# Nanobody variants against a DUF982 protein

The target is a DUF982 domain-containing protein from Hyphomicrobiales. Its site is a mostly helical surface, with adjoining loops, that mixes aromatic and charged side chains.

Target sequence: MGDRMFDQPVLVINGQFIQELGCLEDAFDFLHDWPRERRGPIFETAFRACQRAYDGQVSLSVARDAVAGFARSVKILQEPLAPLPWMGGMNSGRGGIAA

Starting nanobody: EVQLVESGGGLVKPGGSLRLSCAASGFKFDIMEMAWFRQAPGKEREFVSKIDIFGDTDYADSVKGRFTISRDNAKNSLYLQMNSLRAEDTAVYYCARGYLYDDEGAYIWGQGTLVTVSS

All structures and outcomes here are computed predictions, and none has been measured in the laboratory. Residues are numbered sequentially along each chain, not by an antibody scheme. Each round makes one binder mutation in the incumbent, the best design so far.

1. R97→K changes a CDR3 arginine that forms a salt bridge with target D55. Predicted affinity falls, and the starting design stays. The variant cannot be placed reliably on the target. Since lysine keeps the charge, arginine's reach or its forked guanidinium group may be what matters.

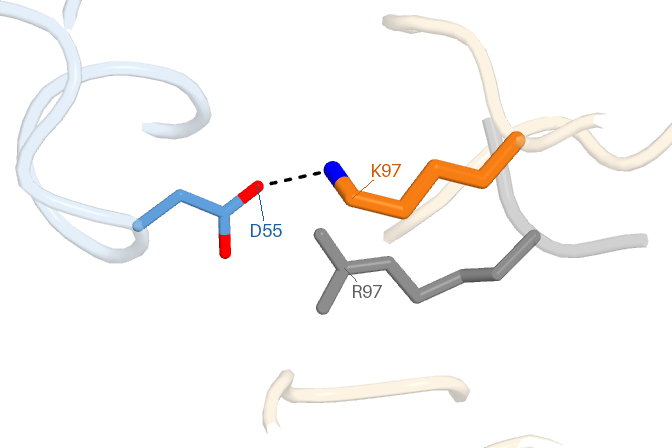
R97→K beside target D55, with the old side chain in gray, the new one in orange and the target in blue. Dashes in these pictures mark polar contacts in a single prediction; only those that persist from model to model count as bonds in the text.

2. Y99→L replaces a CDR3 tyrosine that lies against target Q51, R52, D55 and Q57 and hydrogen-bonds to the last two. The calculation strongly disfavors it, so tyrosine stays. No dependable binding geometry emerges. Leucine has neither the flat ring nor the hydroxyl, and probably suits this polar patch poorly.

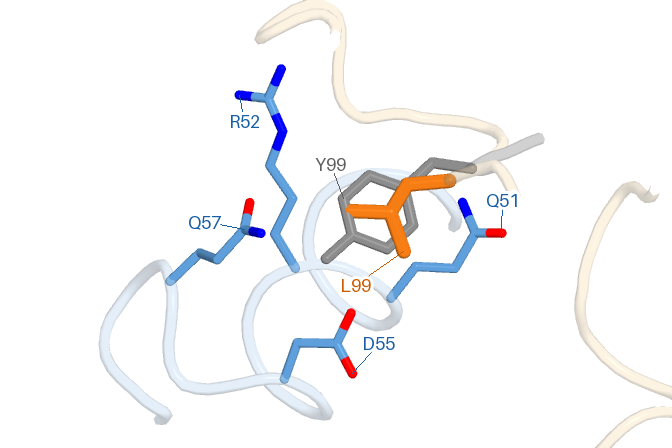
Y99→L laid onto the earlier design's pose, with target Q51, R52, D55 and Q57.

3. F27→S, in CDR1, removes a ring that only grazes target Y54. Predicted binding is weaker, and the mutation is dropped. S27 makes a backbone hydrogen bond to Y54, so the contacts do not explain the loss. The phenylalanine may help support the loop's shape.

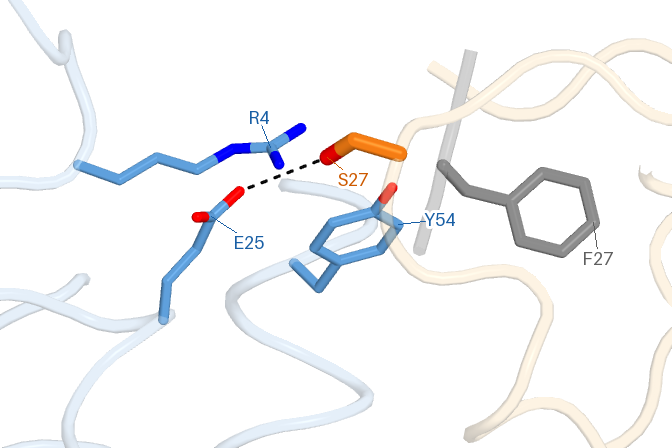
F27→S with the old binder laid onto the new pose, showing target R4, E25 and Y54.

4. Y99→R puts a long, positive side chain in place of the tyrosine that hydrogen-bonds to target D55 and Q57. Predicted affinity decreases sharply, leaving the incumbent in place. The modelled complex is too uncertain to read. Arginine could in principle pair with D55, but it would also bring like charge toward target R52 and give up the ring.

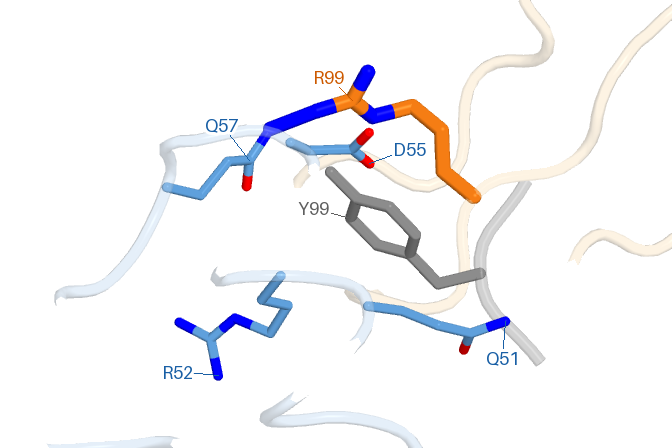
Y99→R among target Q51, R52, D55 and Q57.

5. F54→D exchanges a CDR2 ring resting against target R39 for a short acid. The mutation is favored by the calculation and joins the incumbent. D54 sits against target R36 and forms salt bridges with both R36 and R39, while binder I53 gains contact with target H32. A carboxylate likely complements this pair of loop arginines better than a neutral ring does.

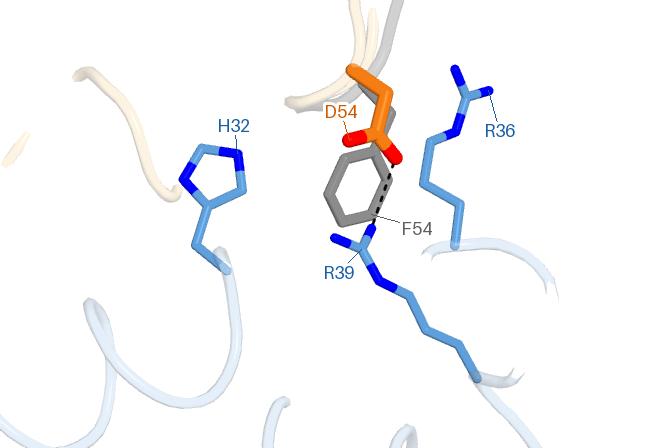
F54→D with target H32, R36 and R39.

6. Y99→R is now made in the design carrying D54, where the tyrosine still meets target Q51, R52, D55 and Q57. Predicted binding is again much weaker, and Y99 is retained. Once more there is no trustworthy placement, which suggests that the added CDR2 salt bridges cannot make up for this change in CDR3.

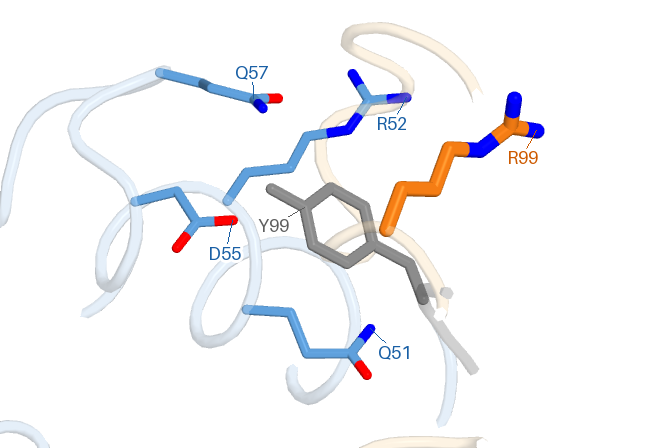
Y99→R overlaid on the earlier design's pose, with target Q51, R52, D55 and Q57.

7. M32→F alters a CDR1 methionine in contact with target Y54. Predicted affinity rises, and F32 is carried forward. The ring touches target Q51 as well as Y54, and binder I53 adds a backbone hydrogen bond to target H32. A broad, rigid side chain plausibly fits this helical surface better than flexible methionine.

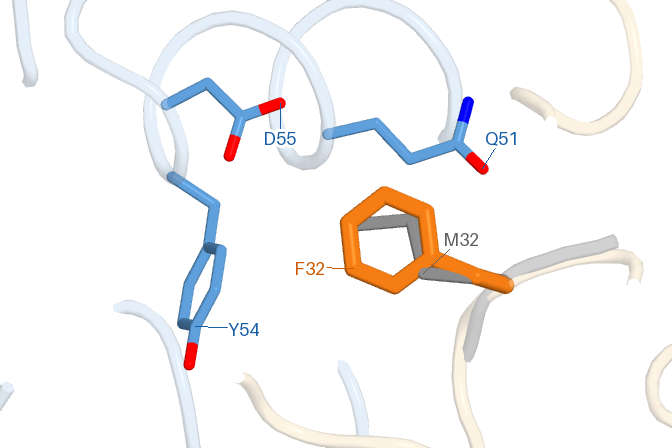
M32→F with target Q51, Y54 and D55.

8. E104→R reverses the charge of a CDR3 residue in marginal contact with target R52. This is computed to be unfavorable and is not kept. R104 lies close to R52, and repulsion between them probably outweighs a new backbone hydrogen bond from binder I31 to target Q51.

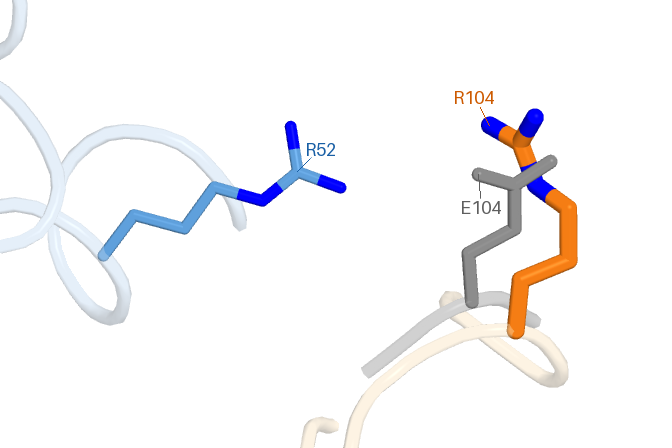
E104→R next to target R52.

9. D30→S removes a CDR1 charge that just brushes target H32. Predicted affinity is essentially unchanged, so the incumbent keeps D30. Serine makes the same faint contact, suggesting that this side chain contributes little to the interface.

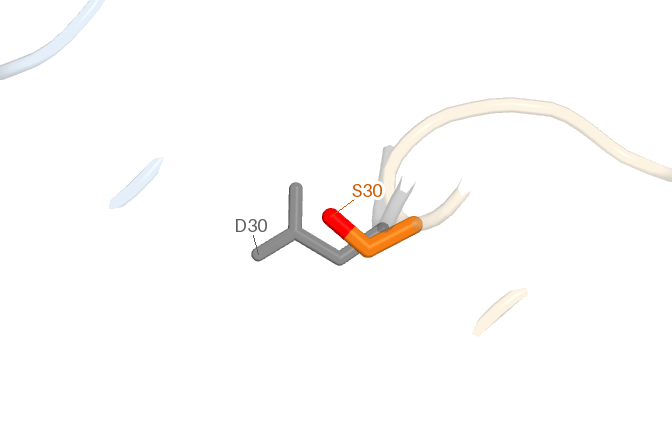
D30→S, with no target residue near enough to be drawn.

10. Y101→S shrinks a CDR3 tyrosine that lies against target F43, E44 and F47 and makes a backbone hydrogen bond to R48. Predicted affinity increases, making this variant the incumbent. S101 hydrogen-bonds to target E44. Elsewhere, binder I31 gains contact with target Y54 and a backbone hydrogen bond to Q51, and binder Y99 reaches target R48. Binder F27 loses its close contact with target Y54, and binder K28 its salt bridge with target D29. The small polar residue may suit E44 and let the loops settle differently, though so many shifts leave the cause uncertain.

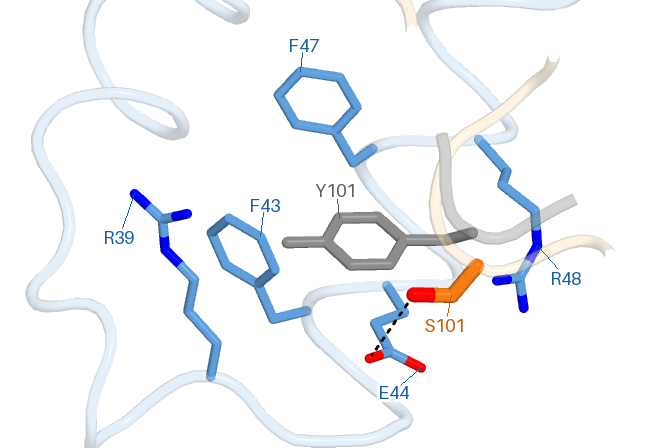
Y101→S with target R39, F43, E44, F47 and R48.

11. F27→W enlarges the CDR1 ring at the fringe of target Y54. Predicted binding stays about the same, and F27 remains. Tryptophan also only skims Y54. Taken with round 3, this suggests that the position benefits from bulk for reasons other than direct contact.

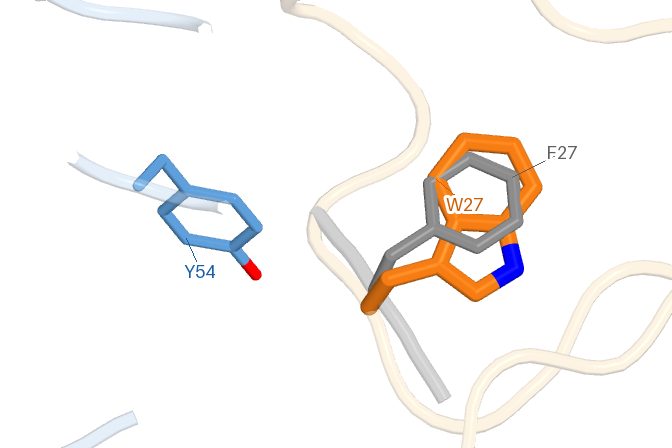
F27→W near target Y54.

12. Y99→T shortens the tyrosine, which now rests against target R48, Q51, R52 and D55 and hydrogen-bonds to D55 and Q57. Predicted affinity falls steeply, and the incumbent stands. The variant has no reliable position on the target. Threonine keeps a hydroxyl, but presumably holds it too near the backbone to reach the same partners.

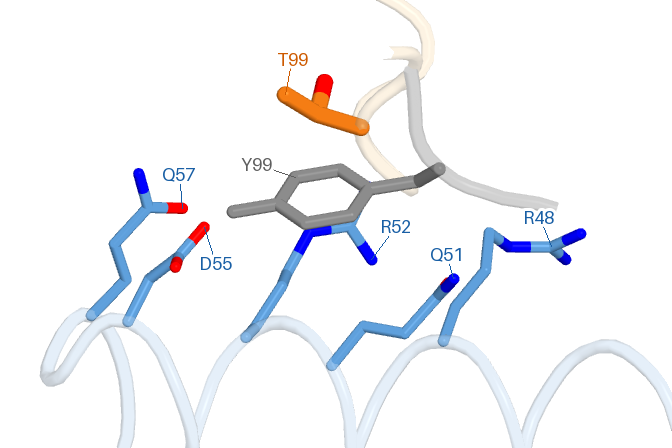
Y99→T laid onto the earlier design's pose, with target R48, Q51, R52, D55 and Q57.

13. I31→Y changes a CDR1 residue that contacts target F28, F47 and Y54 and makes a backbone hydrogen bond to Q51. The mutation is computed to be roughly neutral and is not adopted. Tyrosine keeps all of these except the contact with F47, so the aromatic patch appears to accept either side chain.

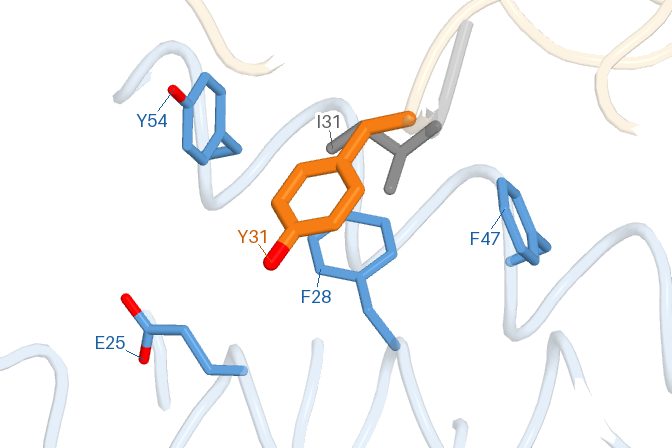
I31→Y with target E25, F28, F47 and Y54.

14. L100→D places an acid where a CDR3 leucine lies against target E44 and F47, with backbone hydrogen bonds to R48 and Q51. Predicted binding is far weaker, so leucine stays. D100 sits near the like charge of E44, while binder F32 loses contact with target Q51 and binder I53 with target H32. Repulsion and the loss of nonpolar cover for F47 probably both contribute.

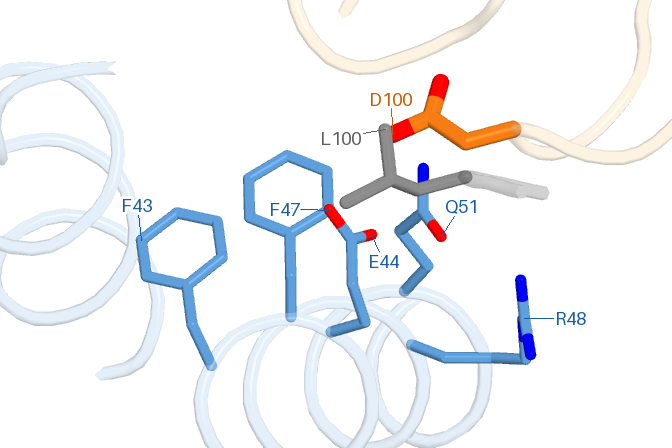
L100→D with target F43, E44, F47, R48 and Q51.

15. R97→N swaps the arginine paired with target D55 for a short, neutral amide. It is heavily disfavored by the calculation, and R97 is kept. No credible arrangement of the complex results. Asparagine cannot form the salt bridge, and the larger penalty than with lysine, albeit in a different incumbent, suggests that both charge and shape count.

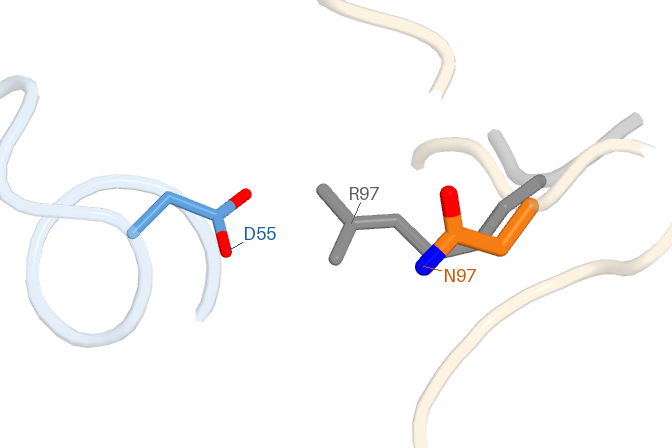
R97→N beside target D55.

16. D54→E lengthens the CDR2 acid that bridges target R36 and R39. Predicted affinity decreases, and the incumbent keeps aspartate. Glutamate touches both arginines but forms a salt bridge only with R39. Its extra methylene likely moves the carboxylate away from the spot where it can serve both.

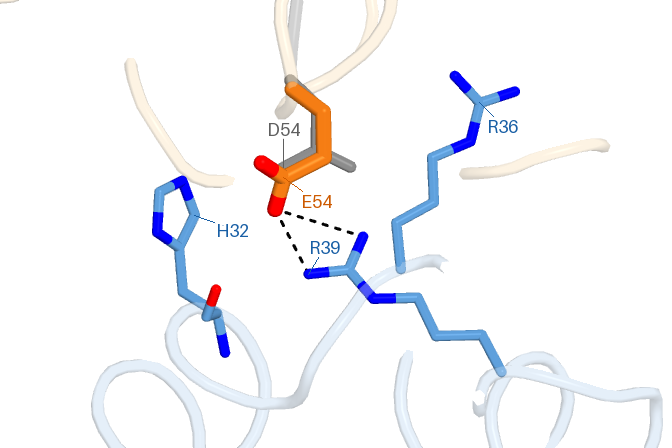
D54→E with target H32, R36 and R39.

The best design overall carries F54→D, M32→F and Y101→S. Its predicted binding is much stronger than the starting design's, and its interface is modelled with confidence.

Final nanobody: EVQLVESGGGLVKPGGSLRLSCAASGFKFDIFEMAWFRQAPGKEREFVSKIDIDGDTDYADSVKGRFTISRDNAKNSLYLQMNSLRAEDTAVYYCARGYLSDDEGAYIWGQGTLVTVSS

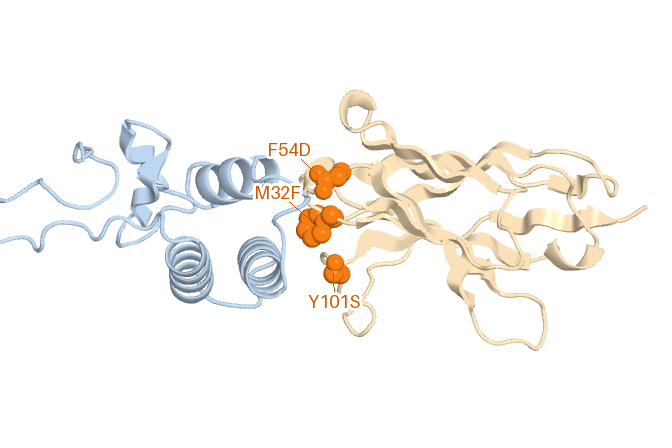
The whole final complex, with the target in pale blue, the binder in pale orange and the side chains that differ from the start as orange spheres.

Against this target, the predictions favor a CDR3 built around R97, Y99 and L100. Arginine pairs with target D55, tyrosine lies along the helix and hydrogen-bonds to target D55 and Q57, and leucine covers target F47. Every replacement tried at these positions lowers predicted affinity. Next to them, serine is preferred to tyrosine at binder position 101, facing target E44.

The models also favor acids opposite the target's arginines. Aspartate at binder position 54 engages target R36 and R39 and is preferred to both glutamate and phenylalanine. Binder D56 and D102 pair with target R36 and R52 respectively, though neither is varied here. The target's aromatic residues are met by sizeable, largely nonpolar side chains: phenylalanine at binder position 32, isoleucine or tyrosine at 31, and the unvaried I53. Binder position 27 accepts phenylalanine or tryptophan, and 30 accepts aspartate or serine.

The calculations argue against replacing binder R97 or Y99, even with residues that keep the charge or the hydroxyl, and against shrinking binder F27 to serine. They also disfavor like charges across the interface, whether an acid at binder position 100 near target E44 or an arginine at binder position 104 near target R52.